How can a small protein grip a surface where oily and polar side chains sit side by side? The target is a nuclear transport factor 2 family protein from Mucilaginibacter, and its site mixes nonpolar residues with hydrogen-bonding and charged ones. The binder is an 88-residue minibinder, and every replacement below is made in it. All structures and binding outcomes here come from computation, and none has been measured.

Target sequence: MKNAQTIEESVAFYVKAWNEKEPEAIKAALNQCLTPDITYIDVMTPLVNGIEEFTNLILHSHSISPGRTFHLPKPLEAHNNTALYTWILRRPGKPDHYAMDFVEYNDEHKITRIVGFINPSALA

Starting binder: MDESEALRLIKELGLQEYAMGFQFSVKQVAKKNSKRNIAALLKSLEALERAVKQYAKEHSGTVDKKKIRQLLRAIRRGKREVRRALAQ

Computed backbone of the complex, before any changes:
């Protein structure tokens, strides 16, 4: 089967969404990789549900940290409709912050749930 | 709930990224004052309190202790208010 989107490609769209600044571009990238009923949590963010709330979260993140970007430094690991990857937050004038996401995805490789593992004290 | 003092202290301490979930949750409650959004706000205040305590411990030689105490008091006051609202 050629042309099926892989989980690697879905995560790439997800990272692209976090790096986009315009609402339309964010939403377009999220729709390429997330299901409409997506849920997201991390230690600082108790629940985000759906594409619209997710778009608003990303916009809010830009307002808090202008100029910040996210990157994956190495390939994700995946099995049994789960994936795990490290990400880097880069901020002007601050050291890089490393954290991890755990994701679940469906058989079409669209992400259905994201759990971030962030050490808040490292963000200072 | 009055988030303005907490937000001011967060900015003065340079802890805005710790507060991202809290600030987002405040905006969500303002858009829709639902039990779901109020519960998320409570969880975000609990997370913020833990993060501020850990930050203060790890930076004990340099942190403005008076502002940390003021921030923690504002967070705890906010948690009581949100718990009361959630119980209704």
């Amino acid at each position: 089967m050629k042309n099926a989107q892989t989980i690697e490609e879905s995560v790439a769209f997800y990272v692209k969404a976090w790096n986009e600044k315009e609402p339309e571009a964010i939403k377009a990238a999220l729709n390429q990789c997330l299901t409409p009923d997506i849920t997201y949590i991390d230690v600082m963010t108790p629940l985000v549900n759906g594409i619209e709330e997710f778009t608003n979260l990303i916009l809010h993140s830009h307002s808090i940290s202008p100029g910040r970007t996210f990157h994956l430094p190495k390939p994700l690991e995946a099995h049994n409709n789960t994936a795990l990857y490290t990400w880097i937050l880069r901020r002007p004038g601050k050291p890089d912050h490393y954290a991890m996401d755990f994701v679940e995805y469906n058989d079409e490789h669209k992400i259905t749930r994201i759990v971030g593992f962030i050490n808040p004290s490292a963000l200072a | 709930m009055d988030e303005s003092e907490a937000l001011r202290l967060i900015k003065e301490l340079g802890l805005q990224e710790y507060a991202m979930g809290f600030q987002f949750s405040v905006k969500q409650v303002a858009k829709k004052n639902s039990k779901r959004n109020i519960a998320a706000l409570l969880k975000s205040l609990e997370a913020l309190e833990r993060a501020v305590k850990q930050y203060a411990k790890e930076h004990s030689g340099t942190v403005d202790k008076k502002k940390i105490r003021q921030l923690l008091r504002a967070i705890r006051r906010g948690k009581r208010e949100v718990r009361r609202a959630l119980a209704q």

Problem. The first design makes K27→L and K31→Y in helix 2 and A47→L in helix 3. K27 hydrogen-bonds to and rests on target H60, K31 grazes target N56, and A47 grazes target V43 and M44. Going by predicted binding, keep or toss?

Solution. Toss; predicted binding worsens sharply, and no reliable complex emerges. Leucine cannot make K27's hydrogen bond, but any of the three replacements could be responsible.

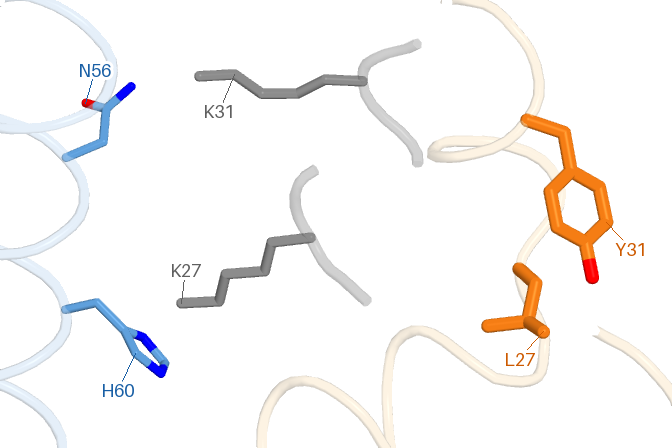
K27→L and K31→Y overlaid on the earlier pose by target N56 and H60, with old side chains gray, new ones orange and target residues blue. Throughout, dashed lines are the polar contacts of just the one model drawn; the text counts only contacts that most of the models share.

Problem. Take Q28→F, A47→D and E58→N. Q28 brushes target E53, A47 is near target V43 and M44, and E58, in helix 3, hydrogen-bonds to target S121. Is this design expected to hold on as well as before?

Solution. No, it is predicted to hold on far less well, and its placement is uncertain. A charge beside nonpolar residues may make D47 costly, though its effect is not isolated.

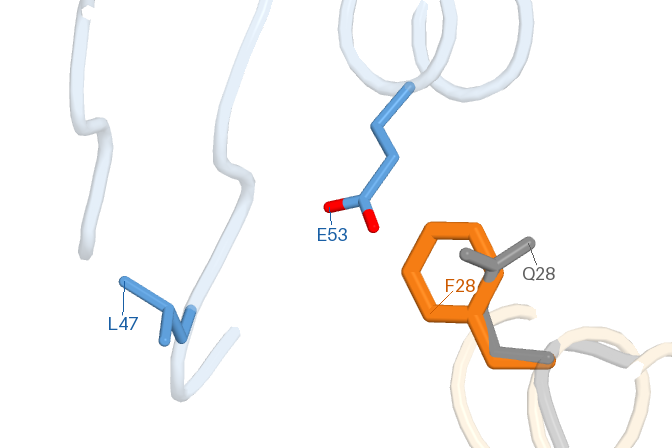
Q28→F overlaid on the earlier pose, near target L47 and E53.

Problem. The binder's loop residue E17 forms salt bridges with target R91 and K94, hydrogen-bonds to S65 and leans on L123. True or false: E17→T would favor predicted binding.

Solution. False; it strongly disfavors it, leaving no trustworthy pose. Short, neutral threonine presumably cannot stand in for a carboxylate between two positive side chains.

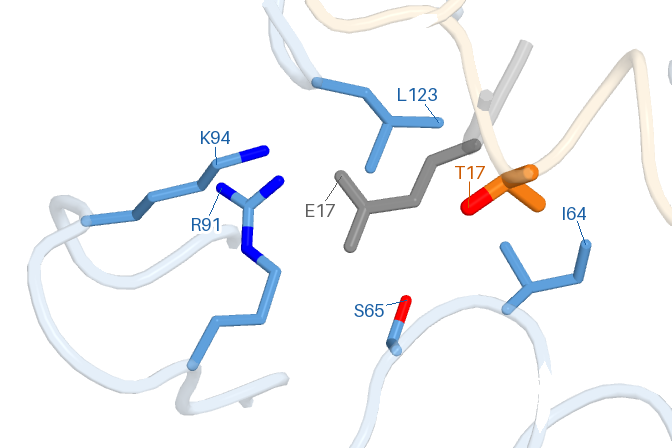
E17→T overlaid on the earlier pose, with target S65, R91 and K94.

Problem. Consider Q16→R, A40→V and E58→D. Q16, in the loop, skims target I64; A40, in helix 3, sits against target P46; E58 bonds to target S121. Could you say whether the modelled binder attaches better?

Solution. Yes, it is predicted to attach better, and all three replacements carry forward. V40 reaches target L47 as well as P46, while R16 and D58 keep their predecessors' contacts. Binder M20 and Q23 also gain contact with target H60. Valine's extra nonpolar surface may help, but the credit cannot be divided.

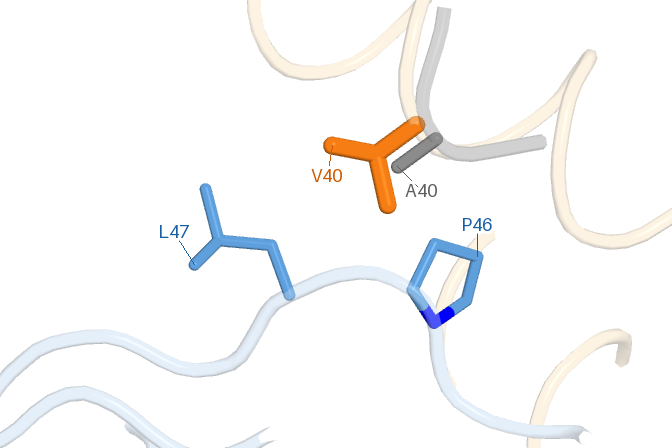
A40→V beside target P46 and L47.

Problem. Next come Y18→S and G21→S in helix 2. Y18 lies against target P120, L123 and A124 and hydrogen-bonds to the backbone of P120 and S121; G21 just meets target M44 and T45. Is predicted binding worse than in the best design so far?

Solution. Yes, much worse, with no convincing docking. Serine probably covers too little of the patch around target P120, and it may also crowd the space at binder position 21.

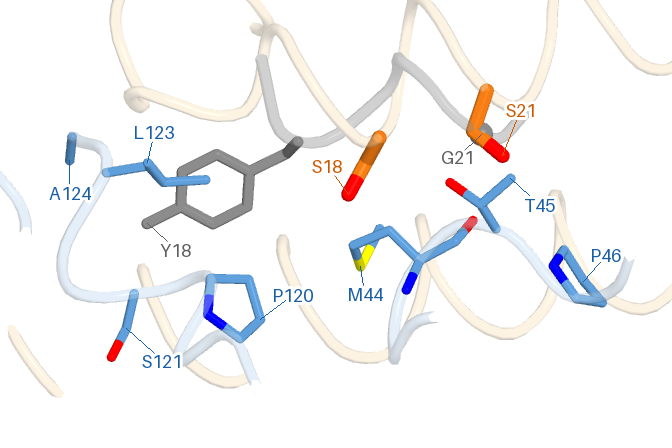
Y18→S and G21→S overlaid on the earlier pose, with target M44, T45, P120 and A124.

Problem. In helix 2, M20 nestles against target W18, L57 and S61, and F24 against target V48, E53, N56 and L57. What is the computed outcome of M20→A with F24→Q?

Solution. A large reduction in predicted binding, and the pose becomes doubtful. Shrinking one side chain and making the other polar likely strips the cover from target L57.

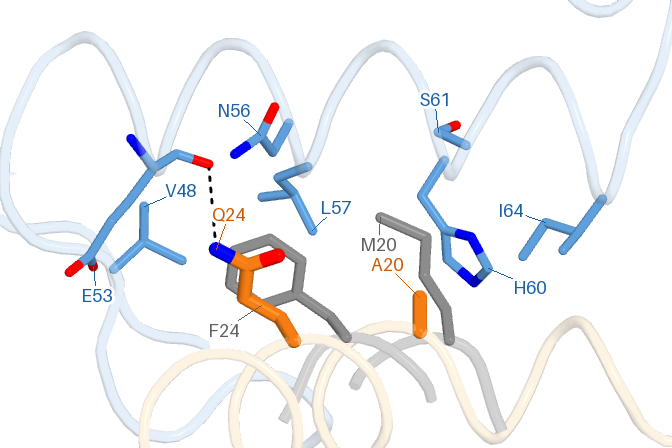
M20→A and F24→Q, with target V48, L57 and S61.

Problem. Now try Y18→F, F24→D and S44→E. Y18 bonds to the target backbone at P120, F24 covers target V48 and L57, and S44, in helix 3, touches target P46. On predicted binding, keep or toss?

Solution. Toss; it falls steeply, and the model cannot settle on a complex. Two charges arrive at nonpolar contacts, so the failure says little about tyrosine's lost hydroxyl.

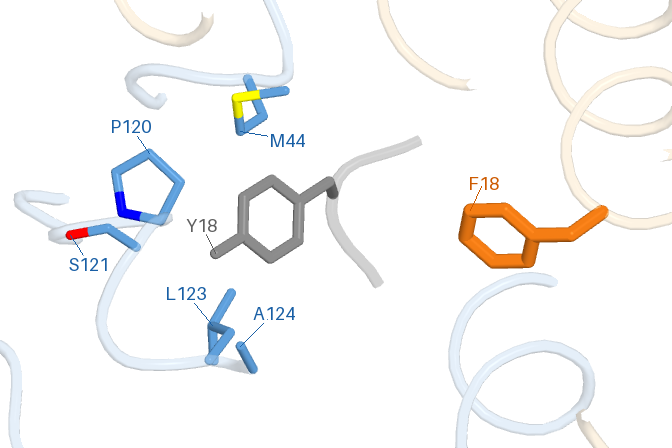
Y18→F overlaid on the earlier pose, with target P120, S121 and A124.

Problem. This design combines E17→Y, R36→V and H59→R. E17 pairs with target R91 and K94. In helix 3, R36 pairs with target E53 and lies on L47, while H59 grazes target S121. Does the modelled binder hold on as well as before?

Solution. No, its predicted hold is far weaker, without a credible pose. Giving up salt bridges at both binder positions 17 and 36 is a plausible cause.

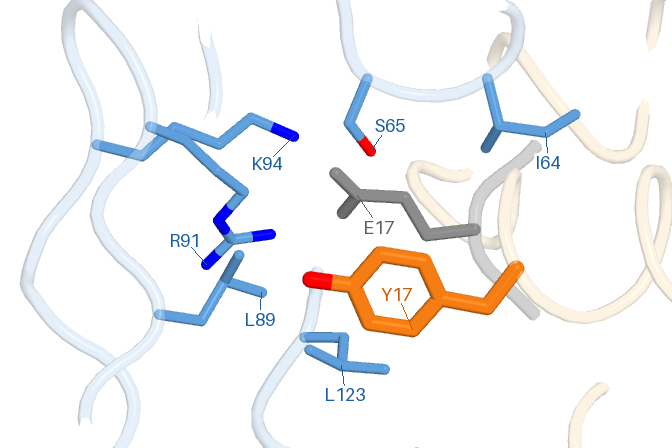
E17→Y overlaid on the earlier pose, with target S65, R91 and K94.

Problem. Binder A47 only lightly meets target V43 and M44. True or false: A47→F alone would favor predicted binding.

Solution. False; it is heavily disfavored, and no dependable arrangement is found. Leucine and aspartate here also appeared in poor designs, suggesting room for only a small side chain.

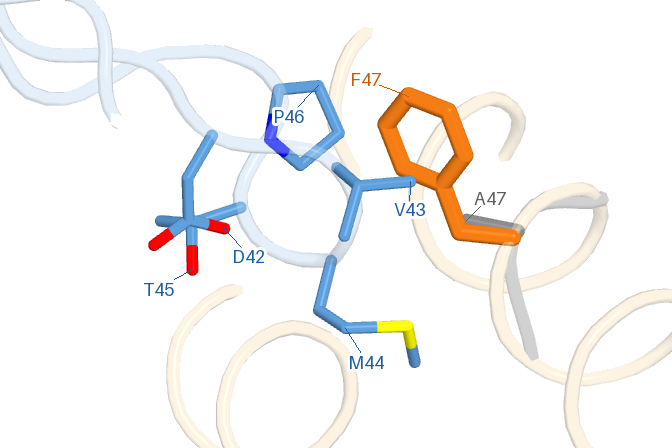
A47→F overlaid on the earlier pose, with target V43, M44 and T45.

Problem. Binder R16 skims target I64, and G21 sits at the edge of target M44 and T45. After R16→H and G21→A, would you say the binder is predicted to attach better?

Solution. No, far less well, and its position is unresolved. The sparse contacts do not explain this. Both designs that enlarge G21 fare badly, hinting at a tight fit, but neither tests it alone.

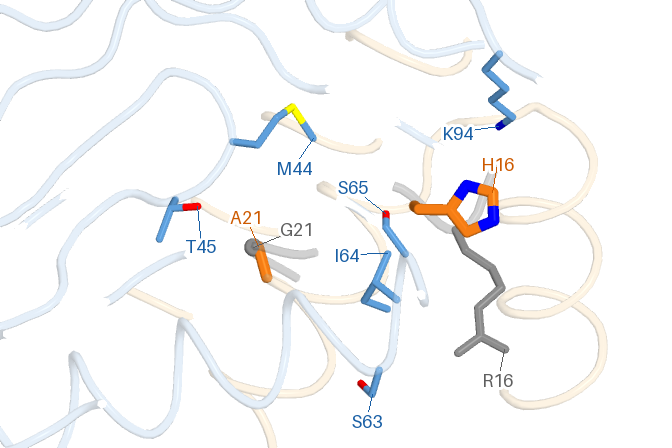
G21→A and R16→H overlaid on the earlier pose, with target M44, T45 and I64.

Problem. K43, in helix 3, rests against target P46. Is K43→V predicted to bind worse than the best design so far?

Solution. Yes, far worse, with no assured binding mode. Lysine's long hydrocarbon stem may reach the proline where valine cannot, and valine also suits helices less well.

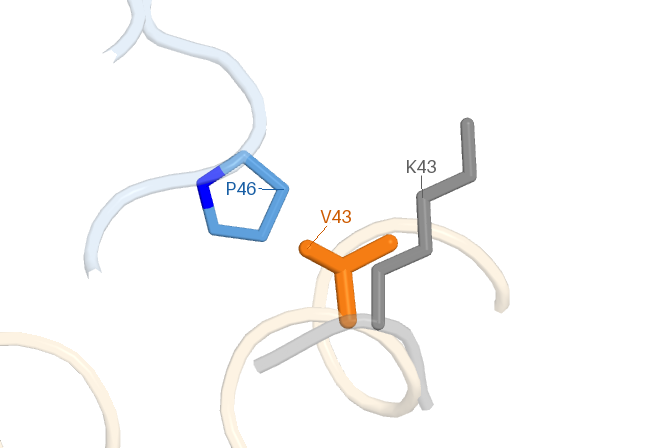
K43→V overlaid on the earlier pose, beside target P46.

Problem. M20 contacts target W18, L57 and S61, with its backbone bonded to H60, and D58 bonds to target S121. What is the predicted outcome of M20→W with D58→E?

Solution. An improvement, and both carry forward. W20 packs against target L57, H60 and S61 and keeps the backbone bond, while E58 only grazes target S121. Binder E17 and Y18 lose hydrogen bonds to target S65 and P120, respectively. The broad indole ring may be what helps, though it is not tested alone.

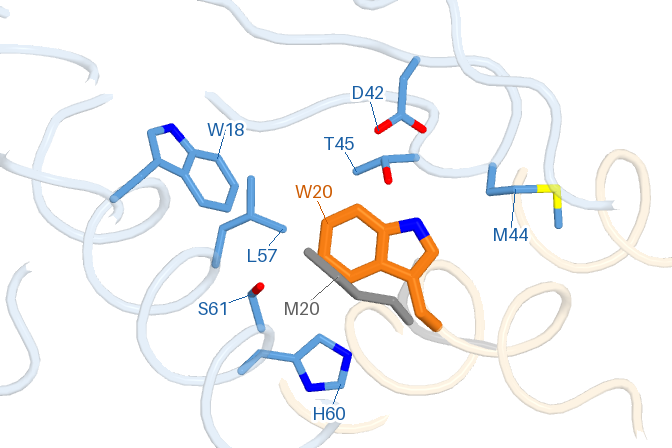
M20→W among target W18, L57, H60 and S61.

Problem. Binder Y18 now rests on target P120 and S121. Y18→M: by predicted binding, keep or toss?

Solution. Keep; it improves greatly, making this the best design so far. M18 lies against target P120 and A124, binder L15 gains target A124, and E17 regains its bond to target S65. Flexible, nonpolar methionine probably fits this patch better than a rigid ring, while offering more surface than serine.

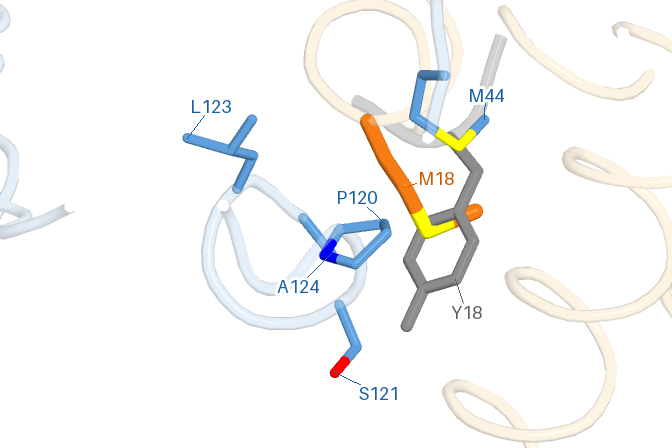
Y18→M with target P120, L123 and A124.

Problem. In this complex, binder E58 again hydrogen-bonds to target S121. Is the E58→D design expected to hold on as well?

Solution. Yes, about as well, and E58 stays. The shorter aspartate merely brushes target S121, so that bond seems to matter little. This also points to W20 as the likelier source of the earlier gain.

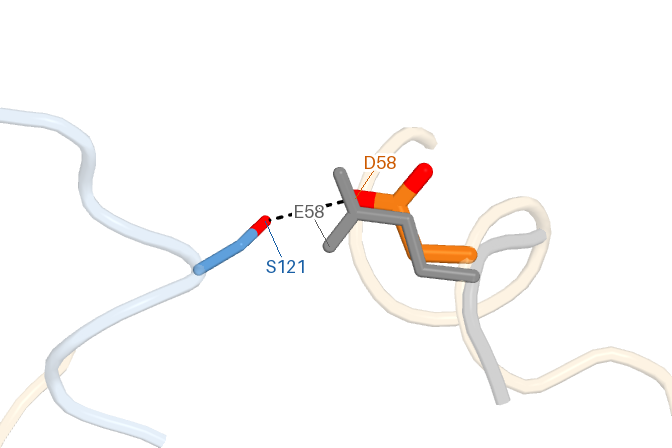
E58→D beside target S121.

Problem. W20 spans target W18, L57, H60, S61 and I64, and F24 covers target V48, N56, L57 and H60. True or false: W20→Q with F24→Y would favor predicted binding.

Solution. False; it is greatly disfavored, and the binder shifts. Q20 only skims target I64, Y24 retains just N56 and H60, and binder A47 and A51 leave target M44. More polar side chains apparently suit the surface around target L57 poorly.

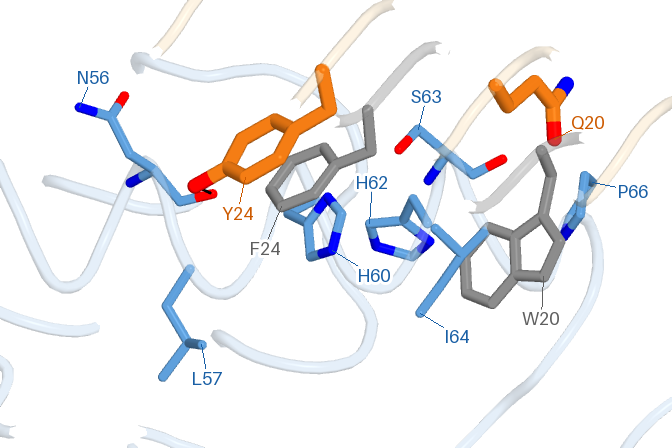
W20→Q and F24→Y with target N56, L57 and H60, the old binder overlaid on the new pose.

Problem. F22, in helix 2, has only glancing contact with target M44. Can you tell whether the modelled binder attaches better after F22→M?

Solution. No, it is predicted to attach less well. M22 makes the same faint contact, but binder M18, W20 and F24 lose target A124, W18 and V48, respectively. The ring may brace the helix that presents them.

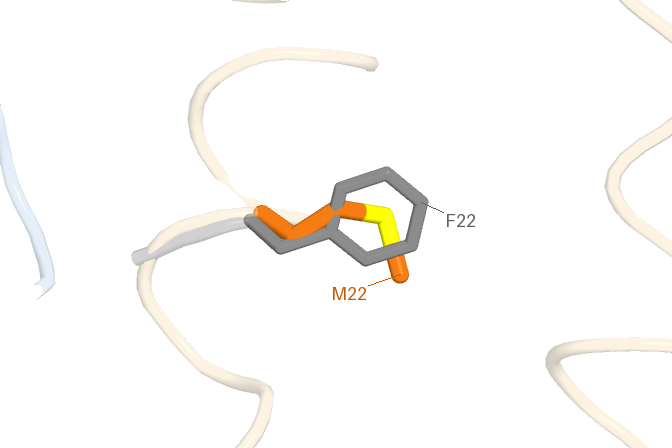
F22→M, with no target residue close enough to draw.

Problem. Binder E17 touches target I64, bonds to S65 and pairs with R91 and K94. Is E17→K worse in predicted binding?

Solution. Yes, far worse. K17 still packs against target I64, R91 and L123, but brings a positive charge close to R91 and K94. Repulsion likely replaces attraction, and the neutral replacements tried here also lack that attraction.

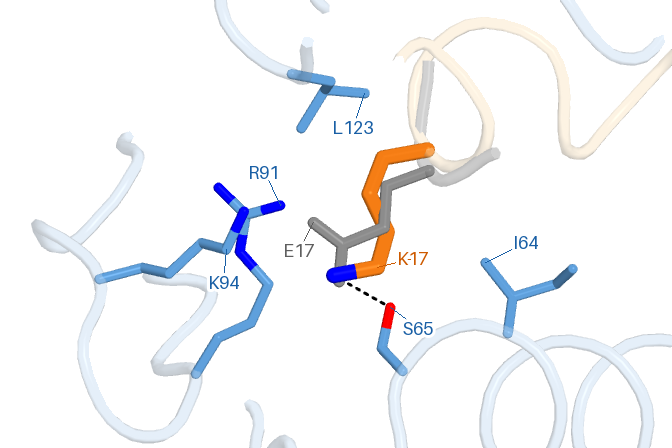
E17→K with target I64, S65, R91 and K94.

The best design overall carries Q16→R, Y18→M, M20→W and A40→V, with position 58 back at glutamate. It is predicted to bind far better than the start, with a confidently modelled interface.

Final binder: MDESEALRLIKELGLREMAWGFQFSVKQVAKKNSKRNIAVLLKSLEALERAVKQYAKEHSGTVDKKKIRQLLRAIRRGKREVRRALAQ

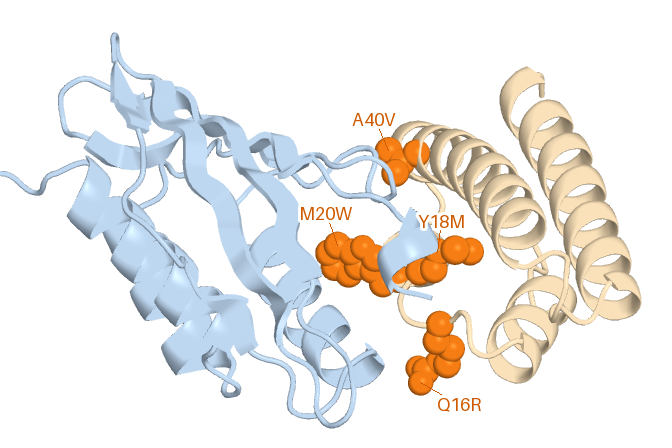
The final complex, target pale blue and binder pale orange, with side chains that differ from the start as orange spheres.

The predictions favor a nonpolar center with matched charges around it. On the binder, that means large hydrophobic rings at 20 and 24 over target L57 and H60, methionine at 18 against target P120 and A124, and glutamate at 17 facing target R91 and K94. Binder V40 and K43 cover target P46, and F22 seems to give indirect support. Binder K27 and R36 pair with target H60 and E53, though neither is tested alone, and either acid serves at 58.

The predictions argue against a neutral or positive residue at binder position 17, valine at 43 and bulk at 47 beside target M44. From combined replacements only, they also discourage polar side chains at 20 and 24 and anything larger than glycine at 21.